# Substitutions in a helical minibinder against a glutaredoxin family protein

The starting design was a 75-residue minibinder that rested its first and third helices on a glutaredoxin family protein from an Actinomycetes bacterium.

Target sequence: MPEAASVVLYSRKSCGLCDAARATILAERRRVRFRFEEVLIDGDDELEHRHGLRVPVVEVNGVEAFEYVVDAALLRSLIG

Starting binder: SKSRKERFRERKRRLKKFLKRIFEKNYKKFRRVLKKNGVSEKEFEEIAKGLREPETIPDDKLLEYHDIVGLVLSQ

A model of the two together, with the target as the first chain:
């Protein structure tokens, strides 16, 4: 049986772009079931090195799909 | 494989391109939201100059511009 899609948002505290990305992702949860996890990079040296200038970053099924802005139509297509 | 310096330069370039693109697409919203948040005309012109010419933004100011764009887009 196919597993539900998995969406991971890498974000930072006090981040307006991250808030906008979260809102778009949560709006899609009203339409289709998928797993969603938000990972804050604050205080984690490795995550800040990897994503600090790049947040928000969104992965779908382990593959990076968006940087800075989430396109709702593309997100919907990636989730199925 | 890219060096750490090359990766950092690439990340800066991508952020700068994004900031400029968003500003150009949303100029009126930037002016309205920043005015609402107490930004003077002189301050707005300084911000706008940086967003139009993002290569002039010092490295230690990039996150400030990220926050500005995020504020505007969240409104």
């Amino acid at each position: 049986m196919p597993e539900a899609a998995s969406v991971v948002l890498y974000s930072r505290k006090s981040c307006g772009l991250c808030d906008a990305a979260r809102a778009t992702i949560l709006a899609e949860r009203r339409r289709v079931r998928f797993r969603f996890e938000e990972v804050l990079i604050d205080g984690d040296d490795e995550l800040e090195h990897r994503h600090g200038l790049r947040v928000p970053v969104v992965e779908v099924n382990g593959v990076e799909a968006f940087e800075y802005v989430v396109d709702a139509a593309l997100l919907r297509s990636l989730i199925g | 494989s890219k060096s750490r310096k090359e990766r950092f330069r690439e990340r800066k370039r991508r952020l700068k391109k994004f900031l400029k693109r968003i500003f150009e697409k949303n100029y009126k919203k930037f002016r309205r939201v920043l005015k609402k948040n107490g930004v003077s005309e002189k301050e707005f012109e300084e911000i706008a100059k940086g967003l139009r010419e993002p290569e002039t933004i010092p490295d230690d100011k990039l996150l400030e511009y990220h926050d500005i764009v995020g504020l505007v887009l969240s409104q």

Along helix 1, R4 packed on target H49, F8 on target L53 and R11 on target R50, L53 and R54. R14 formed a salt bridge with target E67, while L15 and F18 lay against target Y68. On helix 3, H66 and D67 engaged target R12, and L73 covered target L17.

All structures and binding effects here were computed from models of the complex, and none was measured. Each variant was built on the best design so far, the reference, and substitutions always refer to the binder.

## 1. R11W+R14H

Predicted affinity for the R11W+R14H variant fell sharply. R11 had hydrogen-bonded to the backbone of target H49, whereas W11 only packed against target H51 and R54. H14 reduced the salt bridge with target E67 to a hydrogen bond, and L73 left target L17. Either substitution could have been responsible.

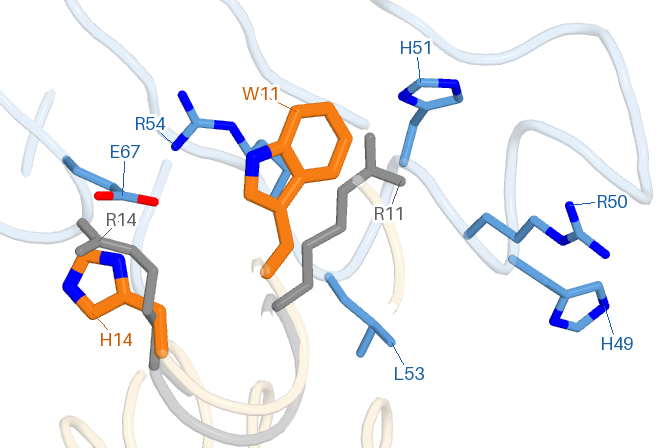
R11W+R14H near target H49, R50, H51, L53, R54 and E67, with old side chains gray, new ones orange and target residues blue. Here and below, any dashes link polar atoms that lie close in one sampled model; the discussion ignores those that don't recur across predictions.

## 2. R11E+L15E

R11E+L15E rendered the binder far less potent in the prediction, and it could not be placed reliably. An acid near target R50 and R54 looks reasonable, but E15 put a charge where leucine had packed on target Y68, possibly at a high cost in desolvation.

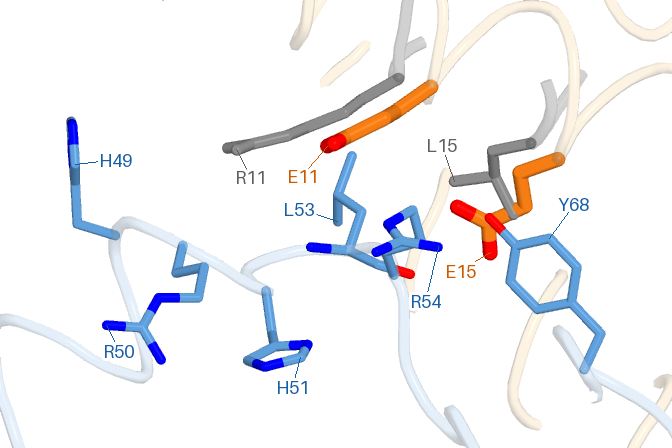
R11E+L15E with target H49, R50, H51, L53, R54 and Y68.

## 3. K12Q+F18L

For K12Q+F18L, computed binding deteriorated greatly relative to the reference, leaving no trustworthy complex. K12 had only grazed target L53, while F18 had spanned target L17, Y68 and V69. Losing that broad aromatic surface seems the likelier cause.

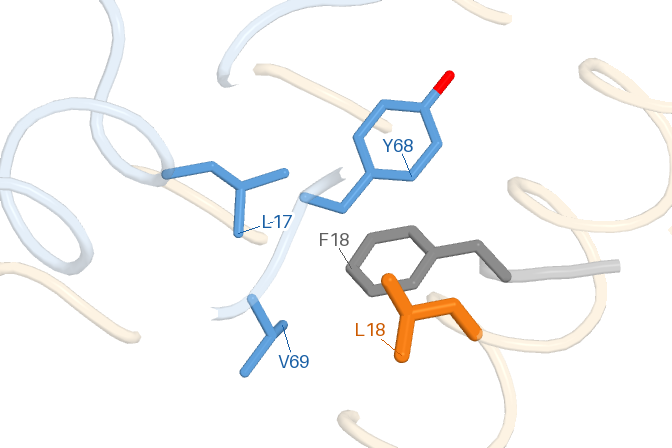
F18L with target L17, Y68 and V69.

## 4. R52L+L73K

With R52L+L73K installed, the design was predicted to be a superior binder, and it became the reference. Position 52, on helix 2, had no persistent target contact before or after. K73 packed on target L17 as leucine had, which lysine's long aliphatic stem allows. The contacts did not explain the gain.

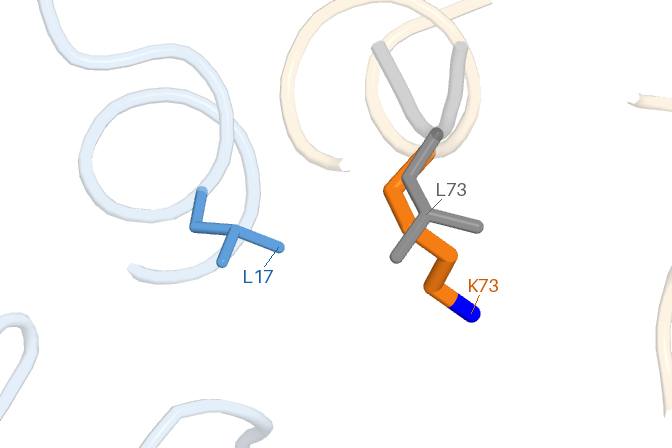
L73K beside target L17.

## 5. K12I+L15Y

Predicted affinity dropped steeply for K12I+L15Y, and the binder's position became uncertain. K12 had been peripheral, so I would suspect the tyrosine, which added bulk and a hydroxyl where L15 had met target Y68.

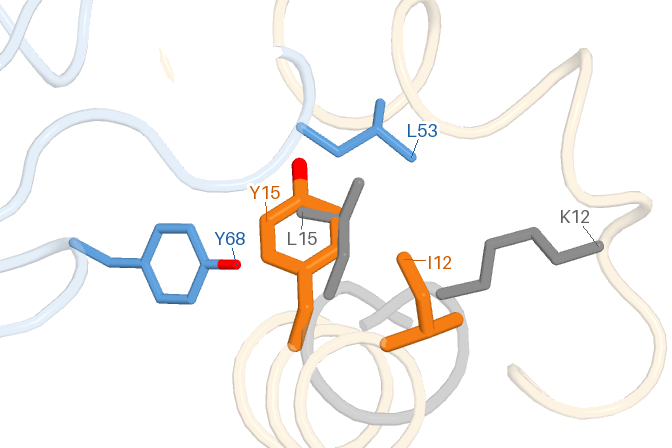
K12I+L15Y with target L53 and Y68.

## 6. R14W+G70Y

R14W+G70Y made the binder much less potent in the model, with no dependable docking. Tryptophan could not reproduce the salt bridge from R14 to target E67. G70, on helix 3, had just brushed target G16 and L17, where a tyrosine might well lack room.

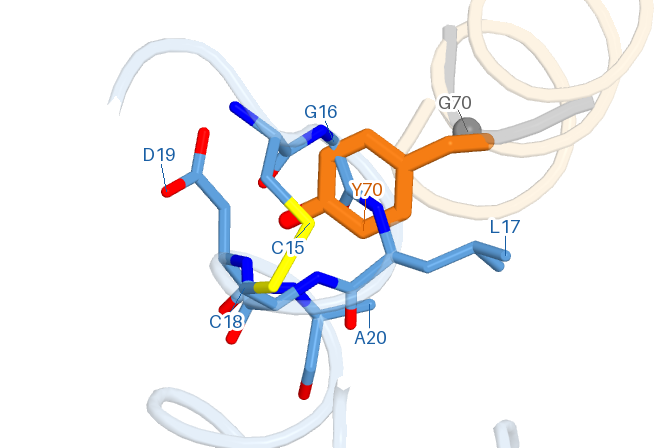
G70Y, laid onto the earlier design's pose, with target C15, G16, L17, C18, D19 and A20.

## 7. L15Y+K73A

With L15Y+K73A, modelled binding deteriorated severely, again without a reliable pose. Alanine removed the stem that had packed on target L17. A second loss involving L15Y strengthened the suspicion that a ring fitted poorly against target Y68.

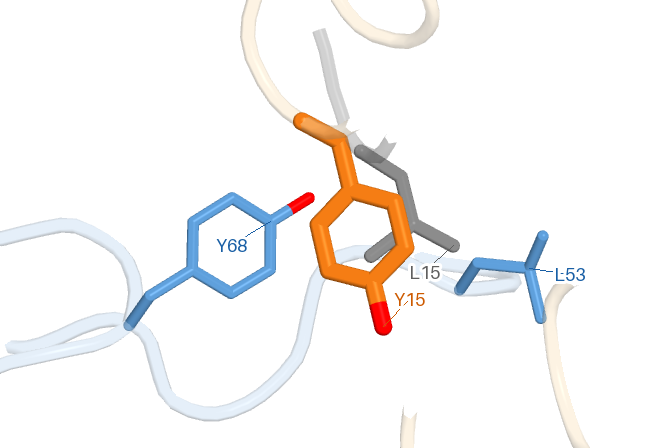
L15Y with target L53 and Y68.

## 8. L15W+H66M

Carrying L15W+H66M, the design was expected to be a far inferior binder, and it docked differently. W15 left target Y68 for target M1, V60, N61, V63 and L78. H66 had hydrogen-bonded to target R12 and the V55 backbone, but M66 merely packed on target N61. These new contacts probably reflected the loss of the original fit.

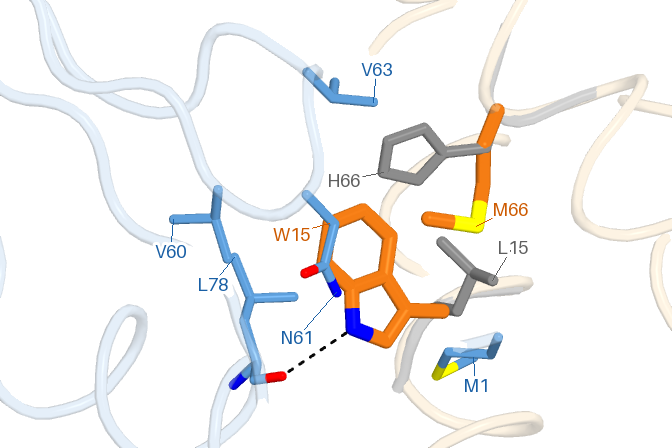
L15W+H66M, with the old binder laid onto the new pose, near target M1, V60, N61, V63 and L78.

## 9. L15T+F18L

Predicted affinity for L15T+F18L went down substantially. T15 packed on target L53 and hydrogen-bonded to Y68, while L18 exchanged target L17 and V69 for E67, keeping Y68. Binder L19 and I22 gained contacts with target Y68, but R4 and R11 lost their hydrogen bonds to target H49. The smaller side chains apparently let helix 1 shift.

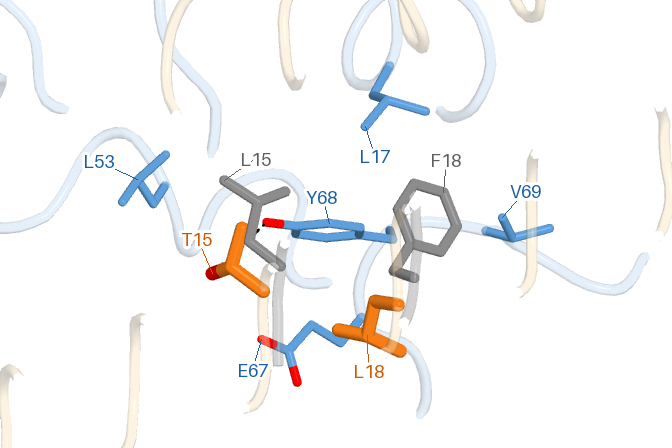
L15T+F18L with target L17, L53, E67, Y68 and V69.

## 10. L51F+S74T

L51F+S74T rendered the binder more potent by prediction, and both were carried forward. Position 51 on helix 2 stayed without lasting target contact. T74 packed on target G16, which serine had scarcely reached, and H66 gained packing on target Y68. Threonine's extra methyl may have suited the exposed surface at glycine, although F51 could have contributed indirectly.

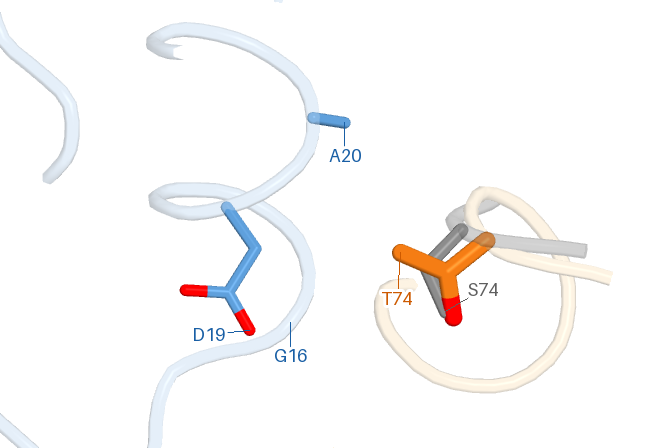
S74T with target G16, D19 and A20.

## 11. R11A

For R11A alone, computed binding improved, giving a new reference. Despite its backbone hydrogen bond and extensive packing, R11 had held a positive charge close to target R54. A11 kept only the contact with target L53, while R4 gained salt bridges to target D45 and E46. Relief of repulsion and crowding plausibly outweighed the lost contacts, even though R7 now lay near the like-charged target R50.

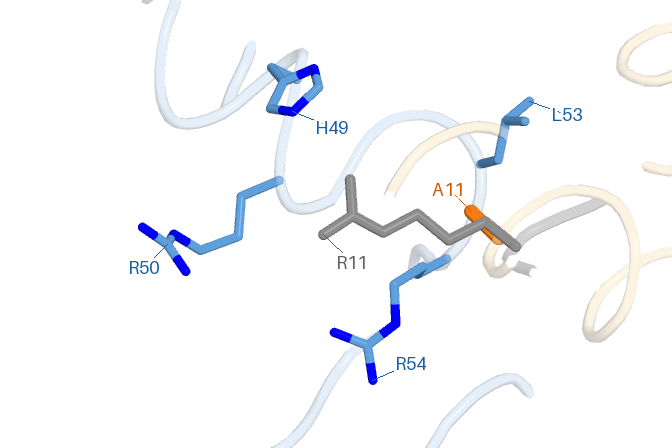
R11A with target H49, R50, L53 and R54.

## 12. L15F+G70A

With L15F+G70A in place, the design was predicted to be a much poorer binder. F15 retained leucine's partners, target L53 and Y68, and A70 packed on target G16 and L17 where glycine had hardly touched. R14 and L62 gained contacts, but F8 and A11 lost target L53 and R4 lost target D45. Added bulk at either site may have displaced helix 1.

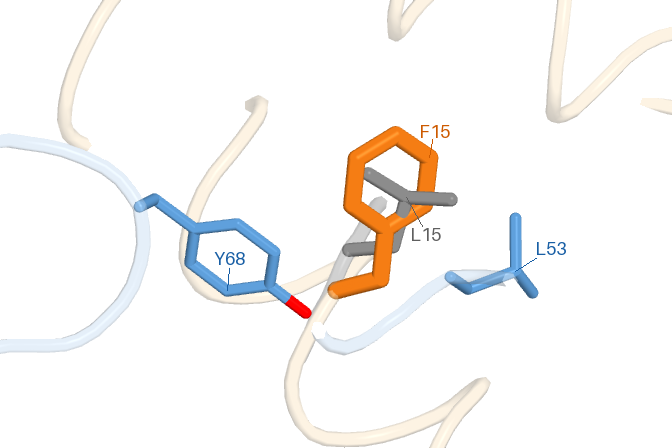
L15F with target L53 and Y68.

## 13. R7H+L63Y

Predicted affinity for the R7H+L63Y variant declined. H7 removed the like charge near target R50 and hydrogen-bonded to the backbone of target H49 and R50. Y63, on helix 3, kept leucine's packing on target L53 and added hydrogen bonds to target R12 and the G52 backbone. The contacts looked favorable and did not account for the loss.

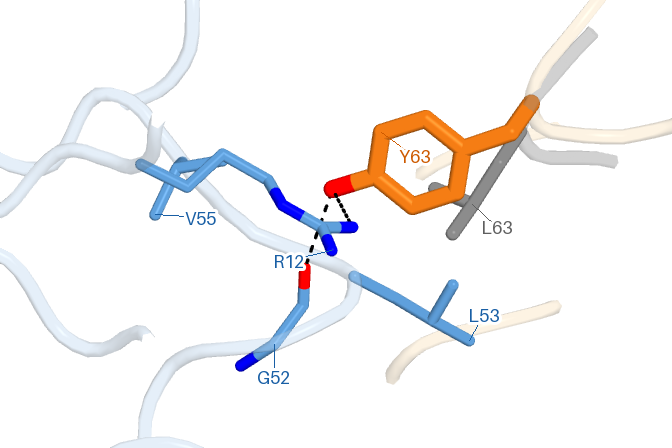
L63Y with target R12, G52, L53 and V55.

## 14. R7H+H66M

R7H+H66M left the binder far less potent in the model. H7 only skimmed target H49, where R7 had packed. M66 lost histidine's hydrogen bonds and made marginal contact with target L17, L53, V55 and Y68. R4 also lost its salt bridges and A11 its packing, suggesting that the whole interface had loosened.

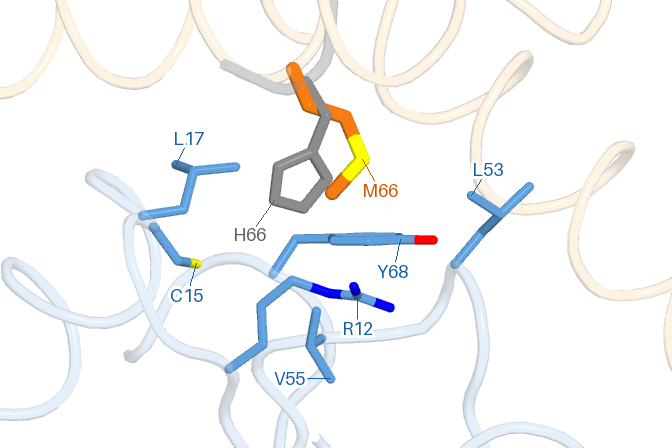
H66M with target R12, C15, L17, L53, V55 and Y68.

## 15. H66L+T74H

For H66L+T74H, predicted binding deteriorated markedly, and no convincing pose emerged. Leucine could not replace the hydrogen bonds from H66 to target R12 and the V55 backbone. H74 may also have been too large against target G16.

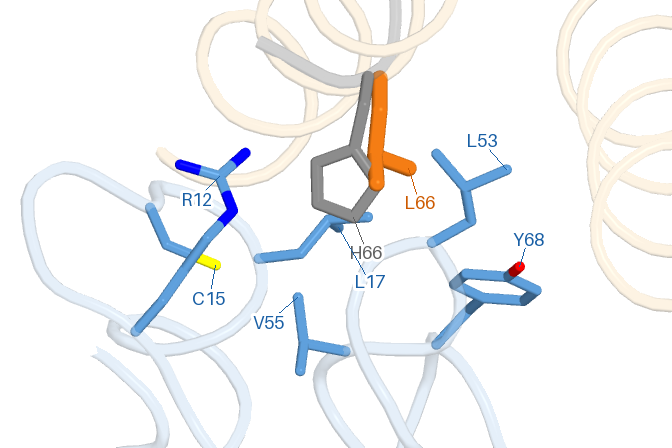
H66L with target R12, C15, L17, L53, V55 and Y68.

## 16. H66M

With only H66M installed, the design was computed to be a far inferior binder. M66 still packed on target L17 and V55 but lost Y68 and the hydrogen bonds. R4 gained a hydrogen bond to target H49 but lost D45, A11 left target L53, and D67 lost its salt bridge with target R12. This substitution sufficed for a large loss, suggesting that the site needed histidine's polar ring as well as packing.

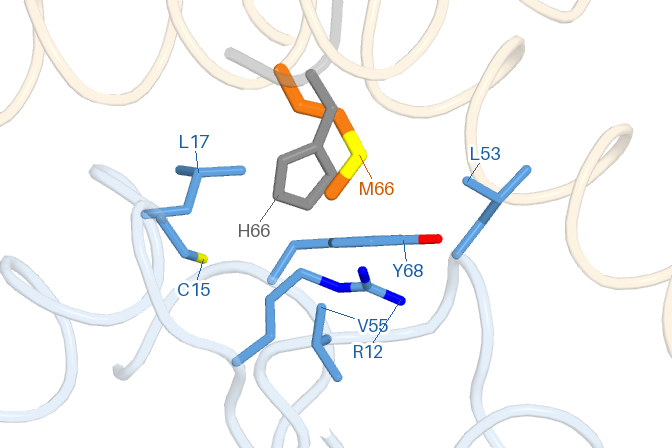
H66M with target R12, C15, L17, L53, V55 and Y68.

## What the target wants from a binder

The best design was variant 11, carrying R11A+L51F+R52L+L73K+S74T. Its interface was confidently modelled, and its predicted binding was far better than at the start.

Final binder: SKSRKERFREAKRRLKKFLKRIFEKNYKKFRRVLKKNGVSEKEFEEIAKGFLEPETIPDDKLLEYHDIVGLVKTQ

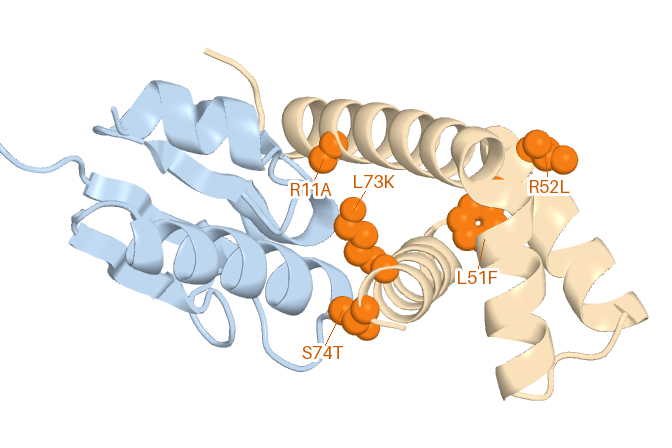
The final complex, with the target pale blue, the binder pale orange and side chains that differ from the start as orange spheres.

The predictions favored close nonpolar packing over target L17, L53, Y68 and V69, supplied by binder F8, L15, F18, L63 and the stem of K73. Histidine at 66, hydrogen-bonding to target R12 and the V55 backbone, was the best-supported requirement. Around it, the favored model paired binder D67 with target R12, R14 with target E67, and R4 with target D45 and E46.

Alanine was preferred to arginine at 11, beside the target's basic R50 and R54. Glycine at 70 and threonine at 74 appeared to suit the close approach to target G16.

The predictions argued against a nonpolar residue at 66, a smaller one at 18, added bulk at 70 and replacing leucine at 15 with aromatic or polar side chains. Those last three cautions rested on paired substitutions and are less certain.